Engineer: The target is a DUF3576 domain-containing protein from a Nitrospirota bacterium: MRACKTFLPLIILASSSVGCATVGGVQENYVVCAYDTAWQASLDAMKTRGVSAQDKEKGTIETGWVENRLVGRPYGAFGRSLEQDKERARVVVTLKKINDVTQVGVNEIREHWGFRGGAHLFQWIPVEPSEEAIAGVMKLINAKLKERGCSPG

The starting antibody Fv is: VH: EVQLVESGGGLVQPKGSLKLSCAASGFTIENVVMNWVRQAPGKGLEWVARISLKNVGGATYYADSVKDRFTISRDDSQSMLYLQMNNLKTEDTAMYYCVRQRIFPKKKGKPNEETYWGQGTLVTVSA VL: DIQMTQSTSSLSASLGDRVTISCRASQDIDKFLNWYQQKPDGTVKVLIYYASRLQSGVPSRFSGSGSGTDYSLTISNLEQEDIATYFCQQTRSDRWTFGGGTKLEIK

Backbone model:
Amino acid sequence: MRACKTFLPLIILASSSVGCATVGGVQENYVVCAYDTAWQASLDAMKTRGVSAQDKEKGTIETGWVENRLVGRPYGAFGRSLEQDKERARVVVTLKKINDVTQVGVNEIREHWGFRGGAHLFQWIPVEPSEEAIAGVMKLINAKLKERGCSPG
Amino acid sequence: EVQLVESGGGLVQPKGSLKLSCAASGFTIENVVMNWVRQAPGKGLEWVARISLKNVGGATYYADSVKDRFTISRDDSQSMLYLQMNNLKTEDTAMYYCVRQRIFPKKKGKPNEETYWGQGTLVTVSA
Amino acid sequence: DIQMTQSTSSLSASLGDRVTISCRASQDIDKFLNWYQQKPDGTVKVLIYYASRLQSGVPSRFSGSGSGTDYSLTISNLEQEDIATYFCQQTRSDRWTFGGGTKLEIK
């Protein structure tokens, strides 16, 4: 999948080394935190997206699909993009206890409602995860972790 | 400089008690995991006890061979680790090591289980 | 508890040899494995942590590798001072366990 890169024009190059750990649409963070505390914080963070499945023993939290309309397509007989121009995403959070540290991972699955042709003219088509959305989810989880007294490692 | 200095070892009779100390310097003891490890004469290394980081509850763990007889504790203000040993047996005869466990290196972002060992203190349990 | 097995309890080799010592865990320990050297005088020294990271001050002829359940310590260009017993240890669990040790002797 994609590695995080730093660009030169507007930012000082001193941090040209990758400052994030996104691999395959997954961002991982390690926190000094008891597992049960990290679990509850992550669960709380995912409430706004709606939790569709959770398994504390395996360390997984799955959200339901959240749809967003895409803007900017013209109208008319062939401009039916208003209804058809949308994306949906769901998030999978993983937790793993490593002694006094909990590993927290965030993965996103994203699809676009797009034309494919044939008998089924439109269907959900996989697209790249949003790095911005993953970072936002991790930021929210980190905020809930901080509220519960966990510290980044 | 990181230093771990054990003390309090000695000769004790079976069913007696002894308290080992480990003086730590060069780091903040409450922010690391501390362990005791022992080695009986002519034998391998045996883990004895662990005390977890303060900010995750400071849970204690013990080897089955010493559970309910030994108690690990620490005094963060004095940078001291302790092992209270009660109801000692001849099989508790060993060199006892204080061991620091570093779990998380900040520079690399990956978990790190680097350990740092003291020089040990000898406990002899004999009738 | 996680059992650590060093199947070779003793090993003889010649000066200058490449020696490999194996260690197997009873379950996946995710590279949370250390290697220790114990000299004949009883001194214990950390060589490798996190499966492959060299401890500061340890000669580069020592290296570690492995993942999952299977790990190894390699000593290249064996020297007289490498006569020792080598222990592996898992740190994945809150309850540490050590391998039984491999005694290395020079022919």

Where do they meet?

Analyst: Around the target's Tyr30 strand and Lys96 to Val101, including the loop residues Asn99 and Asp100. Binder residues carry HC or LC, for heavy or light chain, numbered sequentially along each; unprefixed residues are the target's. All structures and binding effects here are computed, with no experimental test.

Engineer: HC Ser52 hydrogen-bonds to Asp100, and HC Gln101 grazes Asn99. Does HC S52Y/Q101T cost us binding?

Analyst: Yes, the predicted loss is large, with no reliable pose. Tyrosine may crowd Asp100, though either substitution could be responsible.

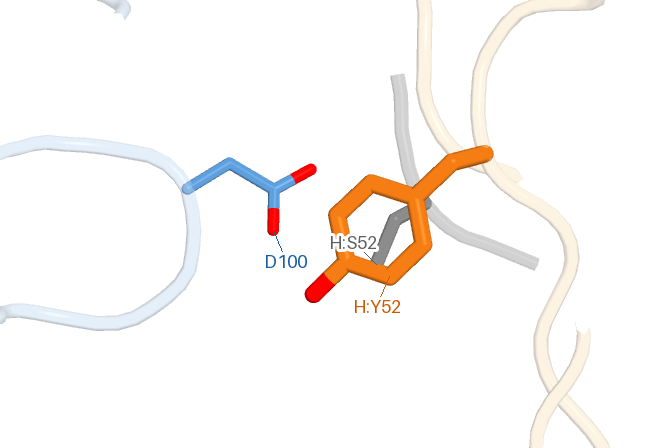
HC S52Y near Asp100, overlaid on the template's pose, with old side chains gray, new ones orange and target residues blue. Throughout, dashed lines are the polar contacts of just the one model drawn; a bond that most other predictions lack is treated as absent in the text.

Engineer: HC Asn55 brushes Val32; LC Arg92 rests on Ile98 and hydrogen-bonds to Lys97's backbone. Does HC N55R/LC R92L raise, lower or preserve binding?

Analyst: It lowers predicted binding, and the placement is uncertain. Leucine's side chain cannot hydrogen-bond, which may contribute.

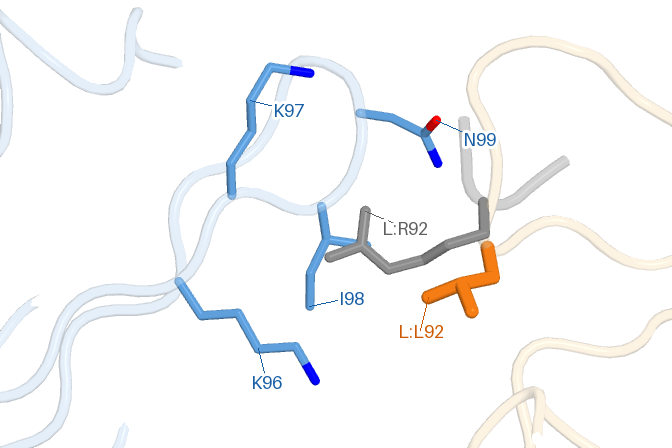
LC R92L beside Lys96 through Asn99.

Engineer: Take HC Ser52 again, plus HC Gly109, which skims Tyr30. With HC S52T/G109V, should we expect improvement?

Analyst: No, expect a steep decline, without a dependable pose. Threonine keeps the hydroxyl, but its methyl may not fit, or valine may restrict the loop.

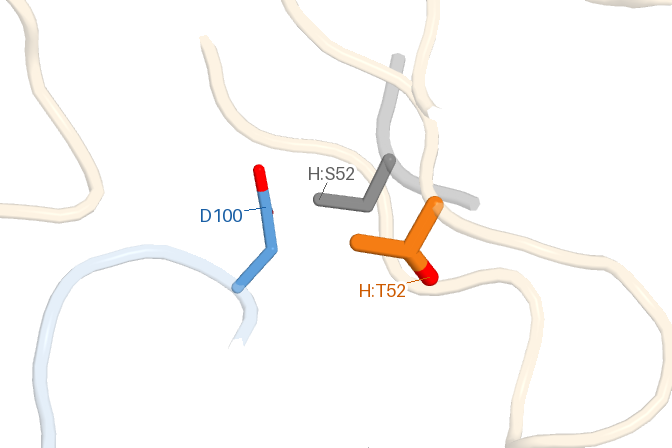
HC S52T near Asp100.

Engineer: LC Asp30 forms a salt bridge with Lys96. Changing it alongside Asp100's serine partner gives HC S52D/LC D30E: does binding drop?

Analyst: Yes, sharply in the prediction, and no clear pose emerges. Repulsion between the new aspartate and Asp100 is one plausible cause.

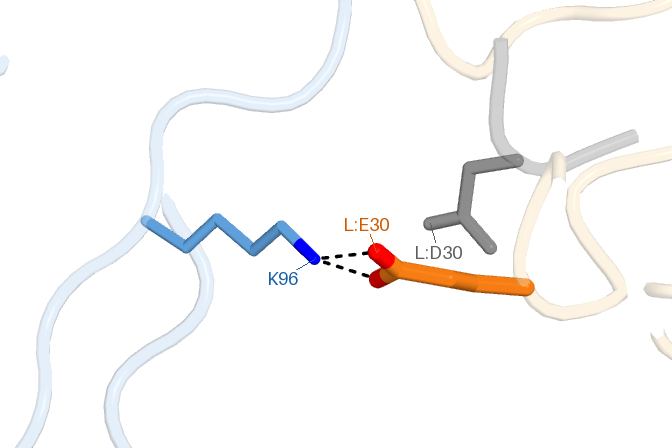
LC D30E near Lys96.

Engineer: HC Leu53 meets Asp100 through packing and a backbone hydrogen bond; HC Asn55 lies lightly against Val32. Does HC L53A/N55S give better affinity than the template?

Analyst: No, predicted affinity is poorer, with the pose unresolved. Alanine may leave too little packing surface.

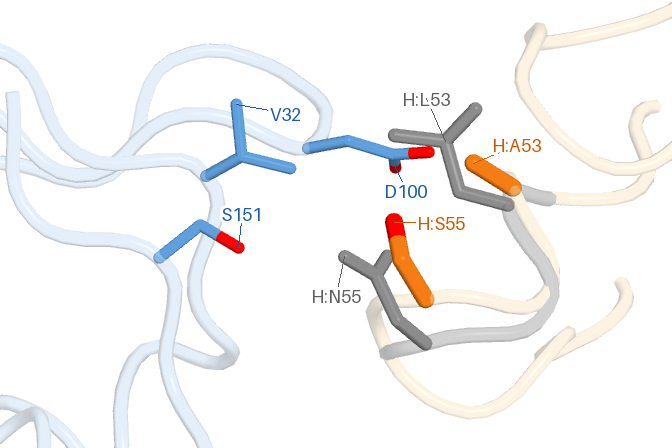
HC L53A/N55S with Val32, Asp100 and Ser151.

Engineer: Neither HC Pro105 nor HC Lys110 makes lasting contact. Does HC P105I/K110I cost us anything?

Analyst: No, it gains greatly in predicted binding and becomes the template. HC Ile105 lies against Tyr30, Val31, Val32 and Gly153, while HC Ile110 has no stable contact. Covering that hydrophobic strand probably helps, although the substitutions are not separated.

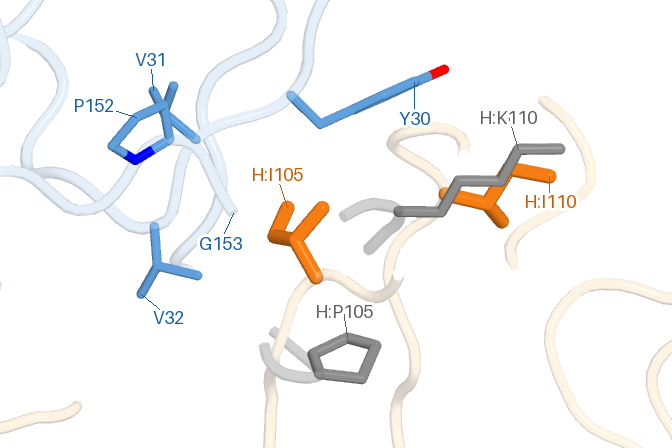
HC P105I/K110I near Tyr30, Val31, Val32 and Gly153, with the old binder overlaid on the new pose.

Engineer: In this template, HC Phe104, HC Lys108 and LC Trp96 lack persistent contacts. Consider HC F104R/K108G/LC W96Y: which way does binding move?

Analyst: Predicted binding rises, and all three carry forward. LC Tyr96 and HC Arg50 now press against Asn99, LC Tyr50 hydrogen-bonds to Tyr30, and HC Arg104 just reaches Pro152 and Gly153. A snugger fit around Asn99 may explain it.

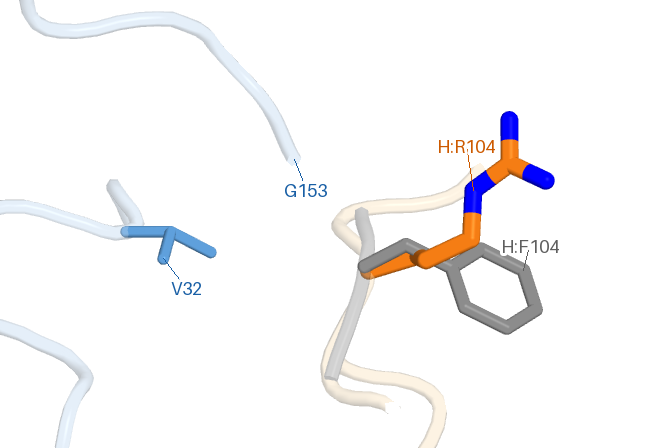
HC F104R near Val32 and Gly153.

Engineer: LC Thr91 has a backbone hydrogen bond to Asn99, and LC Asp94 a salt bridge to Lys97. Should we expect LC T91V/D94E to improve things?

Analyst: No, expect a large decline. Both bonds survive, so the contacts explain little, though HC Arg50 loses its packing on Asn99 and HC Val33 on Asp100.

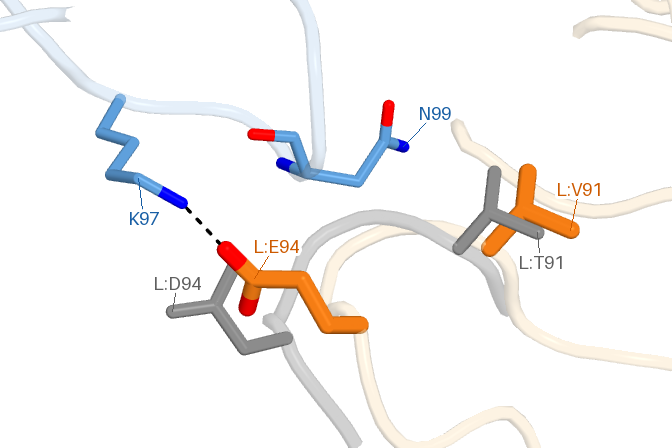
LC T91V/D94E with Lys97 and Asn99.

Engineer: LC Phe32 sits against Tyr30 and Ile98, LC Tyr50 bonds to Tyr30, and LC Tyr96 contacts Asn99. Judge LC F32N/Y50D/Y96A: does binding drop?

Analyst: Yes, modelled binding falls heavily. The pose shifts, LC Asn32 only grazes Ile98, and the other two lose contact. Removing three aromatic rings probably strips away too much packing.

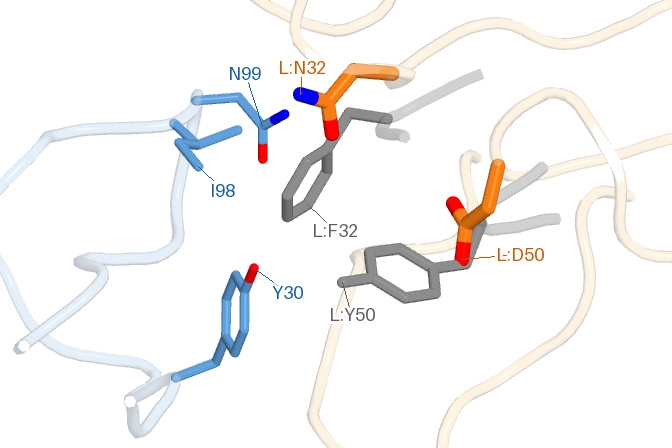
LC F32N/Y50D with Tyr30, Ile98 and Asn99.

Engineer: HC Arg50 salt-bridges Asp100 and touches Asn99, close to the like-charged Lys97; HC Pro111 rests on Tyr30. Does HC R50L/P111I give better affinity?

Analyst: No, predicted affinity is much poorer, with no trustworthy pose. Leucine cannot pair with Asp100's charge, and losing proline may also loosen the loop.

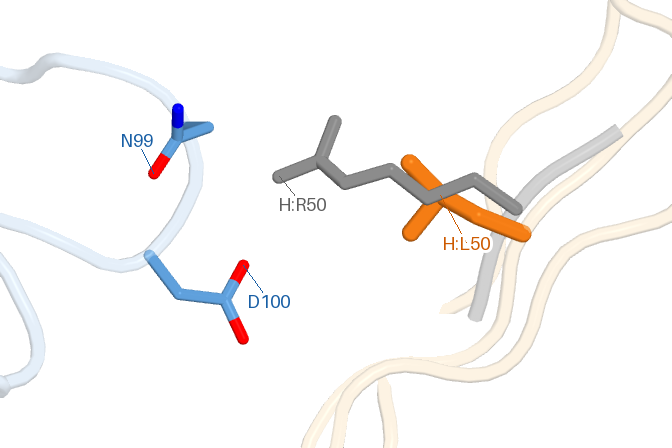
HC R50L near Asn99 and Asp100, overlaid on the template's pose.

Engineer: HC Arg104 brushes Pro152 and Gly153, LC Phe32 covers Tyr30 and Ile98, and LC Asp94 pairs with Lys97. Does HC R104K/LC F32Y/D94Y cost binding?

Analyst: Yes, a great deal in the model, which finds no settled pose. Forfeiting the Lys97 salt bridge is one possible reason.

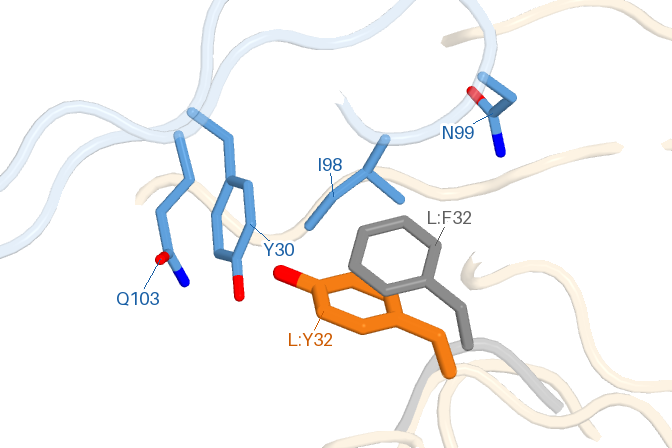
LC F32Y near Tyr30, Ile98 and Asn99, overlaid on the template's pose.

Engineer: HC Leu53 still meets Asp100, while HC Lys107 has no regular partner. Does HC L53I/K107N raise, lower or preserve binding?

Analyst: It raises predicted binding, making this mutant the template. HC Ile53 keeps both Asp100 contacts, and HC Asn107 skims Asn29 and Pro152. HC Gly108 gains a backbone hydrogen bond with Tyr30, and HC Ile105 and HC Pro111 reach Val101, although LC Tyr50 loses its bond. The heavy-chain CDR3 loop seems better seated.

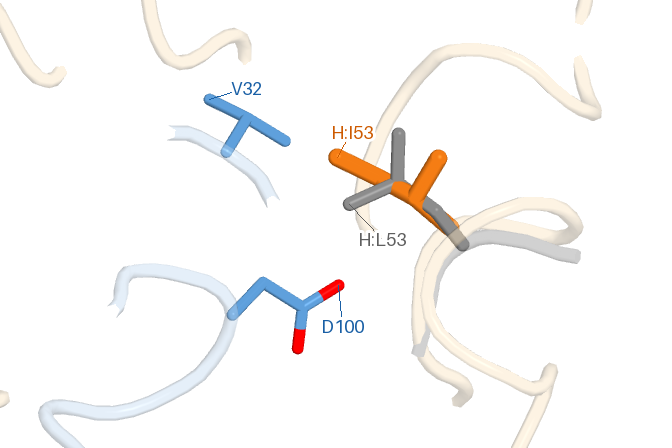
HC L53I with Val32 and Asp100.

Engineer: HC Ser52 bonds to Asp100, HC Ile105 covers the Tyr30 strand and Val101, and LC Tyr96 touches Asn99. Should we expect improvement from HC S52T/I105E/LC Y96I?

Analyst: No, expect a severe decline. HC Thr52 and HC Ile53 make no hydrogen bond to Asp100, and LC Ile96 loses Asn99. HC Glu105 keeps Tyr30 and Val31 but loses Val32 and Val101; charge probably suits that patch poorly.

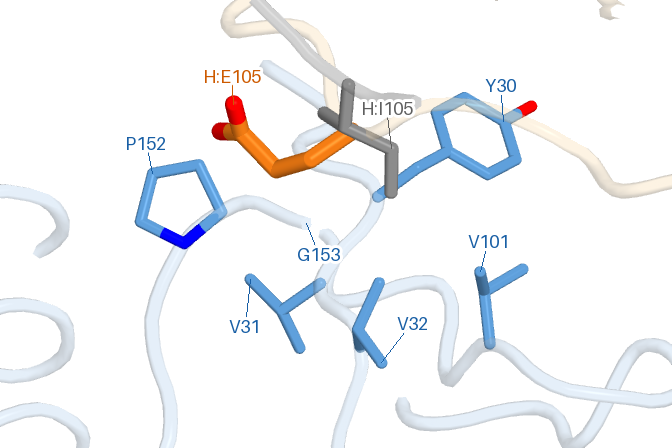
HC I105E with Tyr30, Val31, Val32 and Val101.

Engineer: HC Gly109 grazes Tyr30, HC Pro111 sits on Tyr30 and Val101, and LC Arg92 contacts Lys96, Lys97 and Ile98. With HC G109E/P111L/LC R92I, does binding drop?

Analyst: Yes, the predicted drop is large. HC Glu109 bonds to Ala3's backbone, and HC Leu111 loses contact. LC Ile92 keeps Ile98 and gains a backbone bond with Asn99, but loses both lysines. Replacing glycine and proline may reshape the heavy-chain loop.

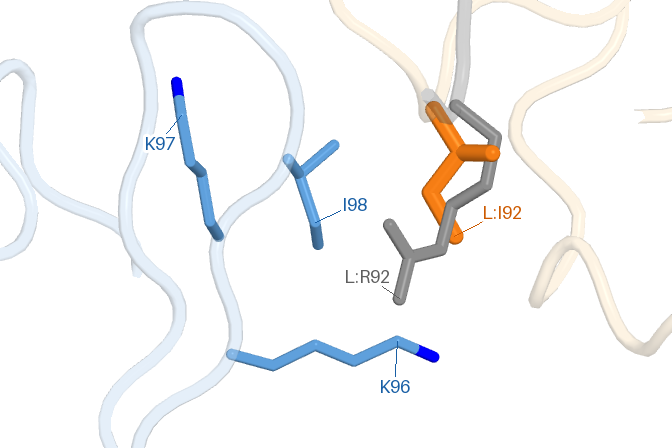
LC R92I with Lys96, Lys97 and Ile98.

Engineer: Which design comes out best overall?

Analyst: The one carrying HC L53I/F104R/P105I/K107N/K108G/K110I and LC W96Y, predicted to bind far better than the start, with a confidently modelled interface: VH: EVQLVESGGGLVQPKGSLKLSCAASGFTIENVVMNWVRQAPGKGLEWVARISIKNVGGATYYADSVKDRFTISRDDSQSMLYLQMNNLKTEDTAMYYCVRQRIRIKNGGIPNEETYWGQGTLVTVSA VL: DIQMTQSTSSLSASLGDRVTISCRASQDIDKFLNWYQQKPDGTVKVLIYYASRLQSGVPSRFSGSGSGTDYSLTISNLEQEDIATYFCQQTRSDRYTFGGGTKLEIK

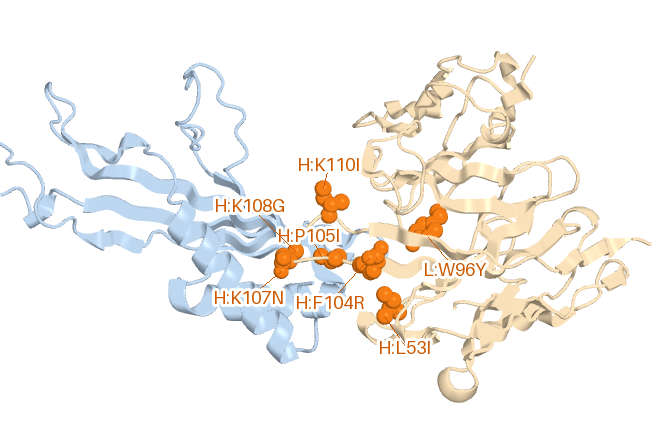
The final complex, target pale blue and binder pale orange, with substituted side chains as orange spheres.

Engineer: What does this target want from a binder?

Analyst: The predictions favor surrounding Asp100 with a positive charge at HC Arg50, a small hydroxyl at HC Ser52 and a branched hydrophobe at HC Ile53. Tyr30, Val31, Val32 and Val101 suit nonpolar cover, chiefly from HC Ile105 and HC Pro111. Aromatic LC Phe32 and LC Tyr96 pack on Ile98 and Asn99, LC Arg92 holds Lys97's backbone, and LC Asp30 and LC Asp94 pair with Lys96 and Lys97.

They disfavor enlarging HC Ser52, charging HC Ile105, stripping the light-chain aromatics, and replacing HC Gly109 or HC Pro111. Every mutant combines substitutions, so these individual preferences remain inferences.